# Fitting a nanobody to the RimM barrel

How does a binder grip a surface where greasy side chains sit among lysines, acids and exposed backbone? It has to cover the nonpolar patches while giving nearby polar groups a partner or access to water. That is the problem posed by these strands and loops on the PRC barrel domain of ribosome maturation factor RimM from Legionella pneumophila.

Target sequence: PGEYYWYQLIGMSVINSKGDLFGKVVEIMPTGSNDVLVVEGEKRHLIPYLPGQFVINIDESQQVITVDWDMNF

Starting nanobody: QVQLQESGGGLVQPGGSLRLSCAASGSTYIGIAWGWYRQTPGNQRELVATITSGGITYYADSLKGRFTISRENAENTVYLQMNSLKPEDTAIYYCKYLYSSPSRPSGYYWGQGTQVTVSS

All structures and binding outcomes here are computed, not measured. Each variant edits the running best, initially the starting nanobody. Numbering is sequential along each chain, and residues are the binder's unless labelled as the target's.

## 1. I32L+S53A+Y58F

Problem: I32 rests against target V64, S53 grazes target D59, Q62 and V64, and Y58 lies on target S17 and K18. Does I32L+S53A+Y58F improve predicted binding?

Solution: No, it is a large regression. No reliable binding pose emerges, and the blame cannot be assigned to any one edit.

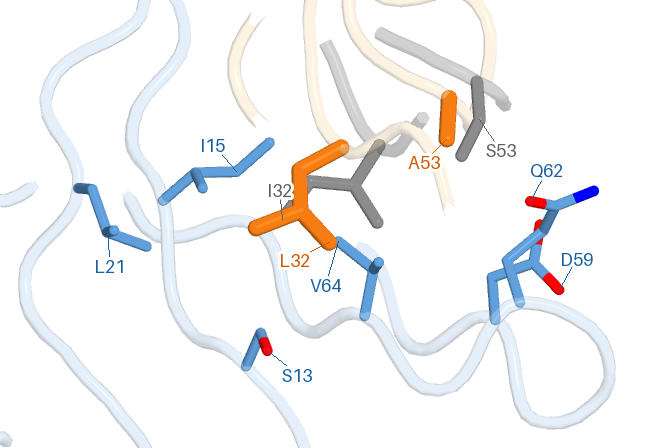
I32L and S53A near target Q62 and V64, with old side chains gray, new ones orange and target residues blue. Dashes in these pictures mark polar contacts in a single prediction; the discussion ignores those that don't recur across predictions.

## 2. I56L+G107M+Y108E

Problem: I56 contacts target N57 and T66. G107 and Y108 brush target L21, with Y108 also skimming target E42. What does I56L+G107M+Y108E do to predicted affinity?

Solution: It reduces it sharply. With simultaneous edits and no dependable structure, the cause stays open.

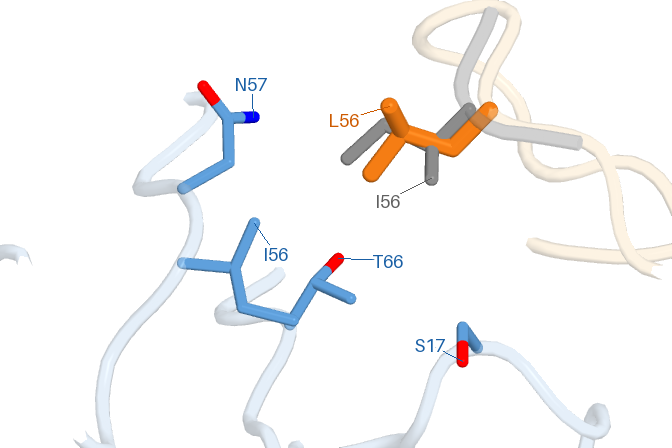
I56L near target N57 and T66.

## 3. S53A+Y58F+S106T

Problem: S53 borders target Q62, Y58 covers target S17 and K18, and S106 hydrogen-bonds to target S13 while touching target L21. Does S53A+Y58F+S106T improve or worsen modelled binding?

Solution: It worsens it greatly. The edits only remove hydroxyls and add a methyl, yet together they leave the nanobody's placement uncertain.

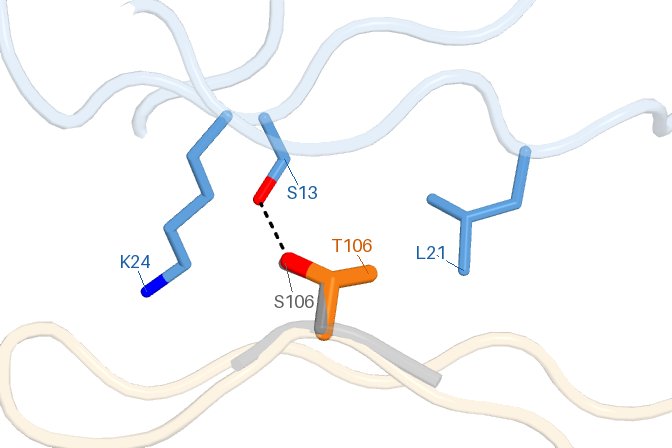
S106T near target S13, L21 and K24.

## 4. Y58D

Problem: The ring of Y58, in CDR2, leans on target S17 and K18. Would Y58D help or hurt the predicted interaction?

Solution: It hurts. An acid beside a lysine sounds attractive, but aspartate probably cannot replace the ring's broad contact.

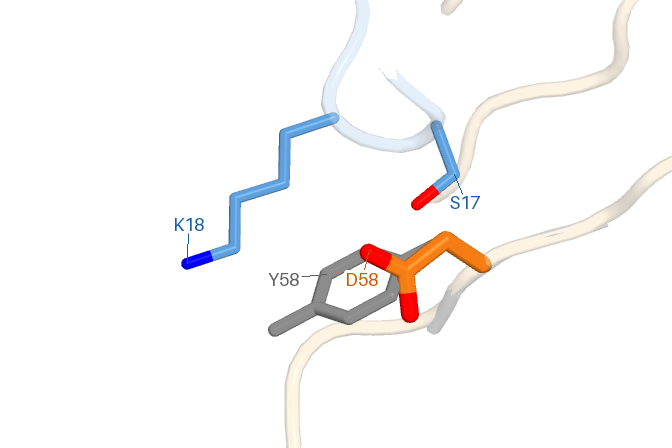
Y58D beside target S17 and K18.

## 5. I32H

Problem: I32, in CDR1, makes a nonpolar contact with target V64. Is I32H predicted to improve on the running best?

Solution: No, it is a long step backward. A flat, polar imidazole is plausibly a poor partner for valine.

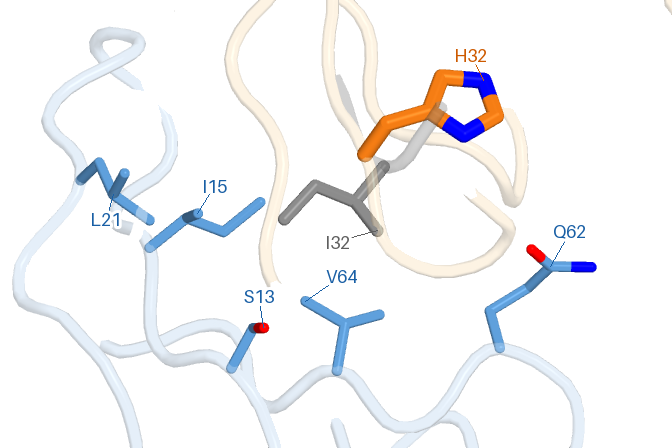
I32H, overlaid on the earlier design's pose, near target I15 and V64.

## 6. S106T

Problem: S106, in CDR3, hydrogen-bonds to target S13 and sits against target L21. Does S106T alone improve computed binding?

Solution: No, it is a major regression, which could account for variant 3. Threonine keeps the hydroxyl, so the trouble may be its branch close to the backbone.

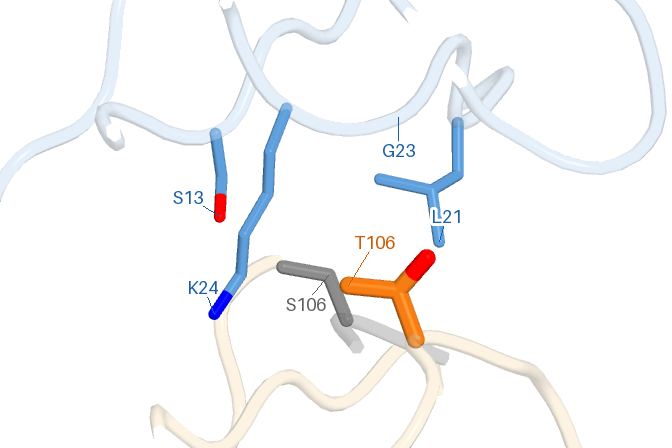
S106T among target S13, L21, G23 and K24.

## 7. T50W

Problem: T50, in CDR2, hydrogen-bonds to the backbone of target S17 and touches target K18. What does T50W do to expected affinity?

Solution: It reduces it. Tryptophan lacks the hydroxyl and probably crowds this target loop.

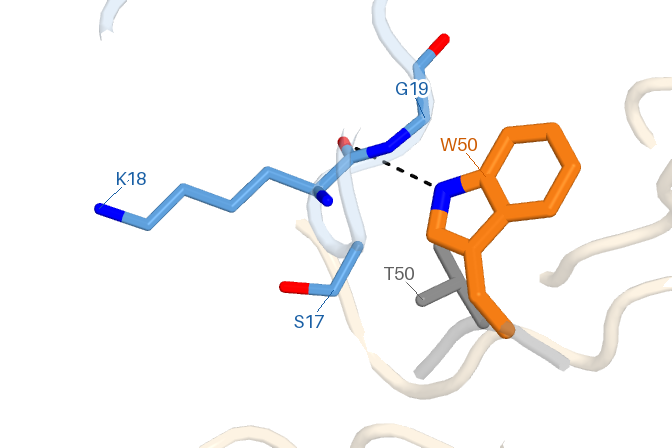
T50W beside target S17, K18 and G19.

## 8. P105D

Problem: P105, in CDR3, only just reaches target K24. Does P105D improve or worsen predicted binding?

Solution: It worsens it. So faint a contact does not explain the loss, though proline may help shape the loop.

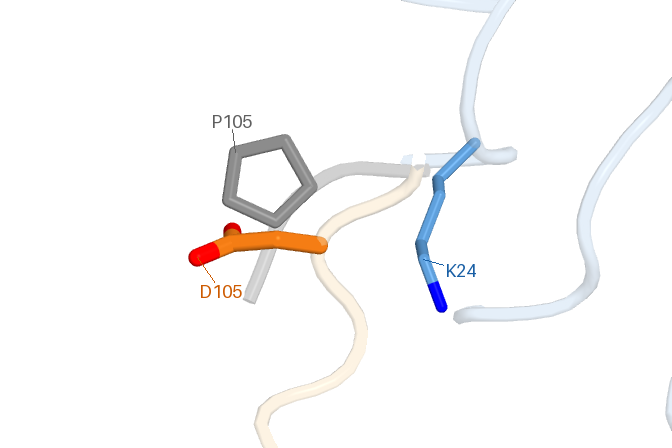
P105D near target K24.

## 9. I30F+I32V+S106N

Problem: I30 grazes target Q62, I32 meets target V64, and S106 engages target S13 and L21. Would I30F+I32V+S106N help or hurt the modelled interaction?

Solution: It hurts badly. No trustworthy complex is available to show which edit matters.

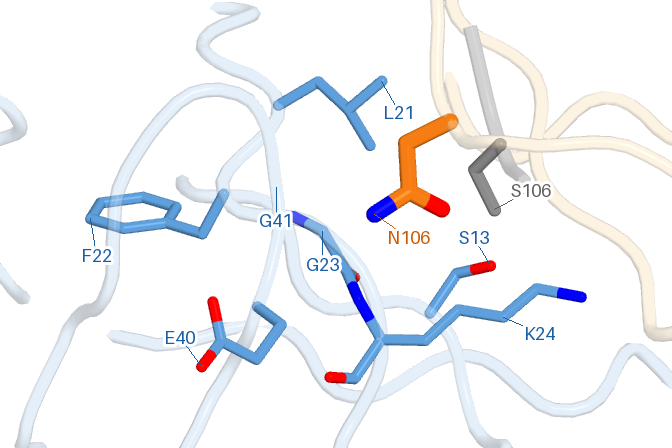
S106N, overlaid on the earlier design's pose, near target S13, L21 and K24.

## 10. A33F

Problem: A33, in CDR1, lightly touches target I15. Is A33F expected to bind better than the running best?

Solution: No, it is a step backward. Despite the greasy neighbour, there may be no room for a ring.

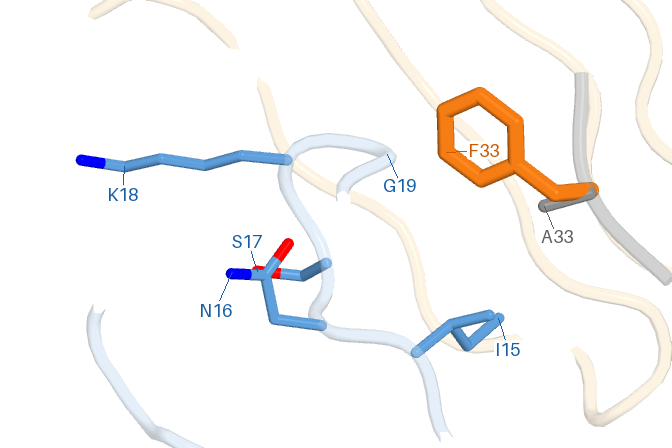
A33F near target I15, N16 and S17.

## 11. G107L

Problem: G107, in CDR3, makes glancing contact with target L21. Does G107L represent an improvement in predicted binding?

Solution: No, it is a regression. The loop may need glycine's small size or backbone freedom.

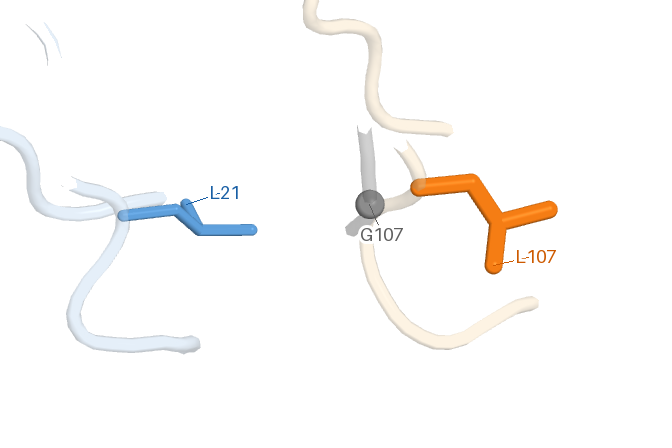
G107L beside target L21.

## 12. P102D

Problem: P102, in CDR3, skims target K24. What does P102D do to computed affinity?

Solution: It reduces it steeply. As at position 105, losing proline's rigidity may cost more than a charge near the lysine can repay.

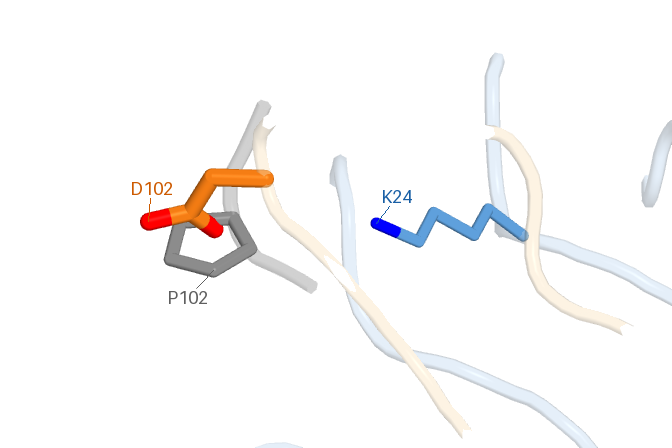
P102D near target K24.

## 13. S53Y

Problem: S53, in CDR2, sits at the fringe of target D59, Q62 and V64. Does S53Y improve or worsen predicted binding?

Solution: It worsens it considerably. Tyrosine is probably too large here, although no reliable pose confirms a clash.

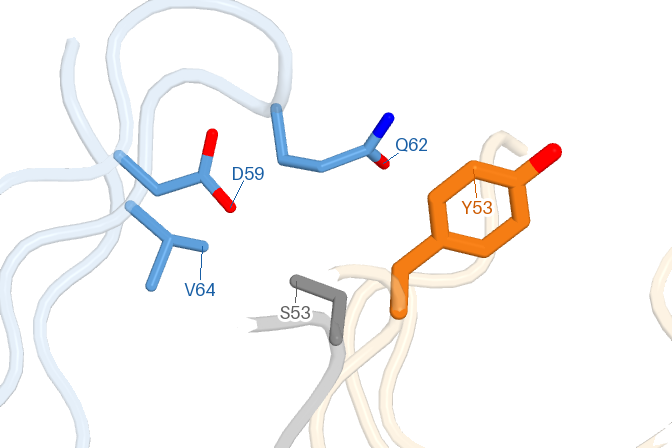
S53Y near target D59, Q62 and V64.

## 14. Y108E

Problem: Y108, in CDR3, brushes target L21 and E42. Would Y108E alone help or hurt the computed interaction?

Solution: It hurts severely, which could account for variant 2. Repulsion from target E42 and loss of the ring's support for the loop are both plausible causes.

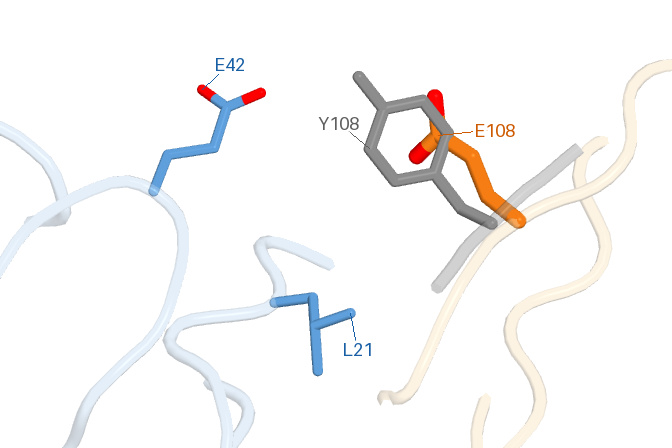
Y108E beside target L21 and E42.

## 15. L98Y

Problem: L98, in CDR3, nestles among target I15, G19 and L21. Is L98Y a predicted improvement over the running best?

Solution: No, it is a big step backward. This nonpolar patch seems to fit leucine better than a longer ring with a polar tip.

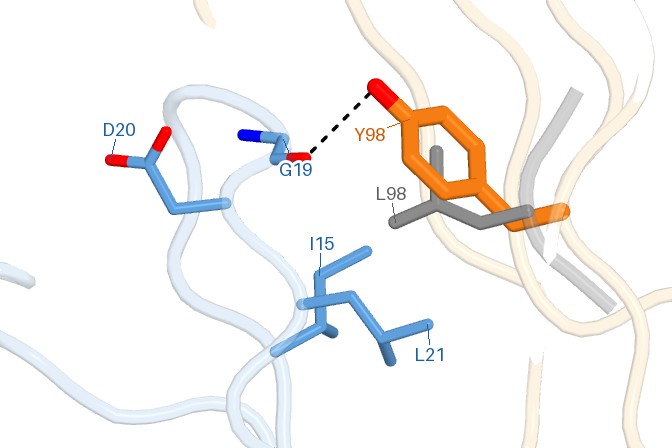
L98Y among target I15, G19, D20 and L21.

## 16. I30R+R104G+S106D

Problem: I30 grazes target Q62, the backbone of R104 hydrogen-bonds to target K24, and S106 contacts target S13 and L21. Does I30R+R104G+S106D improve predicted binding?

Solution: Yes, by a large margin, and all three edits enter the running best.

In CDR1, R30 hydrogen-bonds to the backbone of target Q62. In CDR3, G104 keeps the backbone hydrogen bond to target K24, which needs no side chain. D106 preserves the hydrogen bond to target S13 and the contact with target L21, and now also lies against target K24, forming a salt bridge. Elsewhere, I56 loses touch with target T66.

Removing arginine and adding aspartate probably makes CDR3 a better electrostatic match for that lysine. Aspartate also lacks threonine's branch near the backbone. Still, no variant isolates these edits, so the credit belongs to the set.

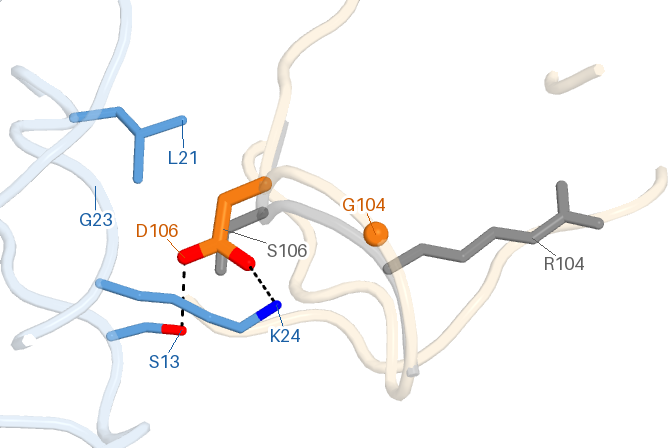
S106D and R104G near target S13, L21 and K24.

## 17. I56L

Problem: I56, in CDR2, now rests against target N57. What does I56L do to predicted affinity?

Solution: It raises it, and the edit is kept. L56 contacts target T66 in place of target N57. Moving the branch outward may let an equally greasy side chain fit this strand better. The same edit appears in variant 2, where its companions may mask a benefit, though the background also differs.

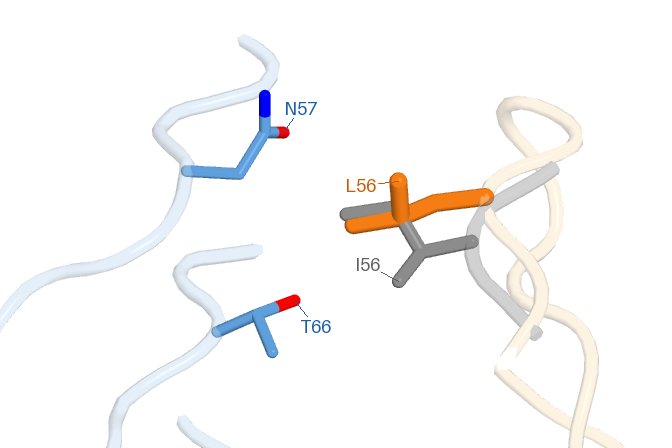
I56L beside target N57 and T66.

## What this target wants

The best design overall is I30R+I56L+R104G+S106D. It is predicted to bind far better than the start, with moderate confidence in the modelled interface.

Final sequence: QVQLQESGGGLVQPGGSLRLSCAASGSTYRGIAWGWYRQTPGNQRELVATITSGGLTYYADSLKGRFTISRENAENTVYLQMNSLKPEDTAIYYCKYLYSSPSGPDGYYWGQGTQVTVSS

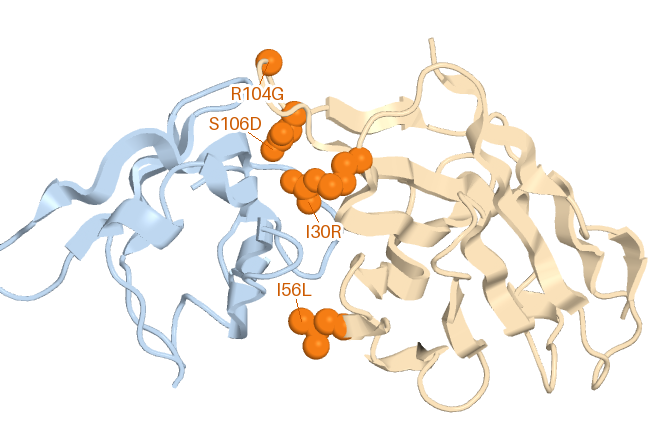
The final complex, with the target pale blue, the binder pale orange and the side chains that differ from the start as orange spheres.

The predictions favor aliphatic side chains against the target's nonpolar surfaces: I32 on target V64, L56 on target T66, and L98 among target I15, G19 and L21.

Around these, they favor well-placed polar groups. T50, Y37 and K96 hydrogen-bond to the backbone of target S17, K18 and G19 respectively, while L47 and the Y58 ring flank that loop. R30 and the small S53 both hydrogen-bond to target Q62 in the final model. S100 and D106 engage target S13, and target K24 meets the backbone of S101 and G104 as well as the D106 carboxylate.

The predictions disfavor bulky replacements at 33, 50, 53, 98 and 107, histidine at 32, and threonine at 106. They are also selective about charge: acids at 58, 102, 105 and 108 all lose ground, even where a target lysine is near. The favored design keeps its CDR3 prolines and carries its new acid where it can pair with the lysine while preserving an existing hydrogen bond.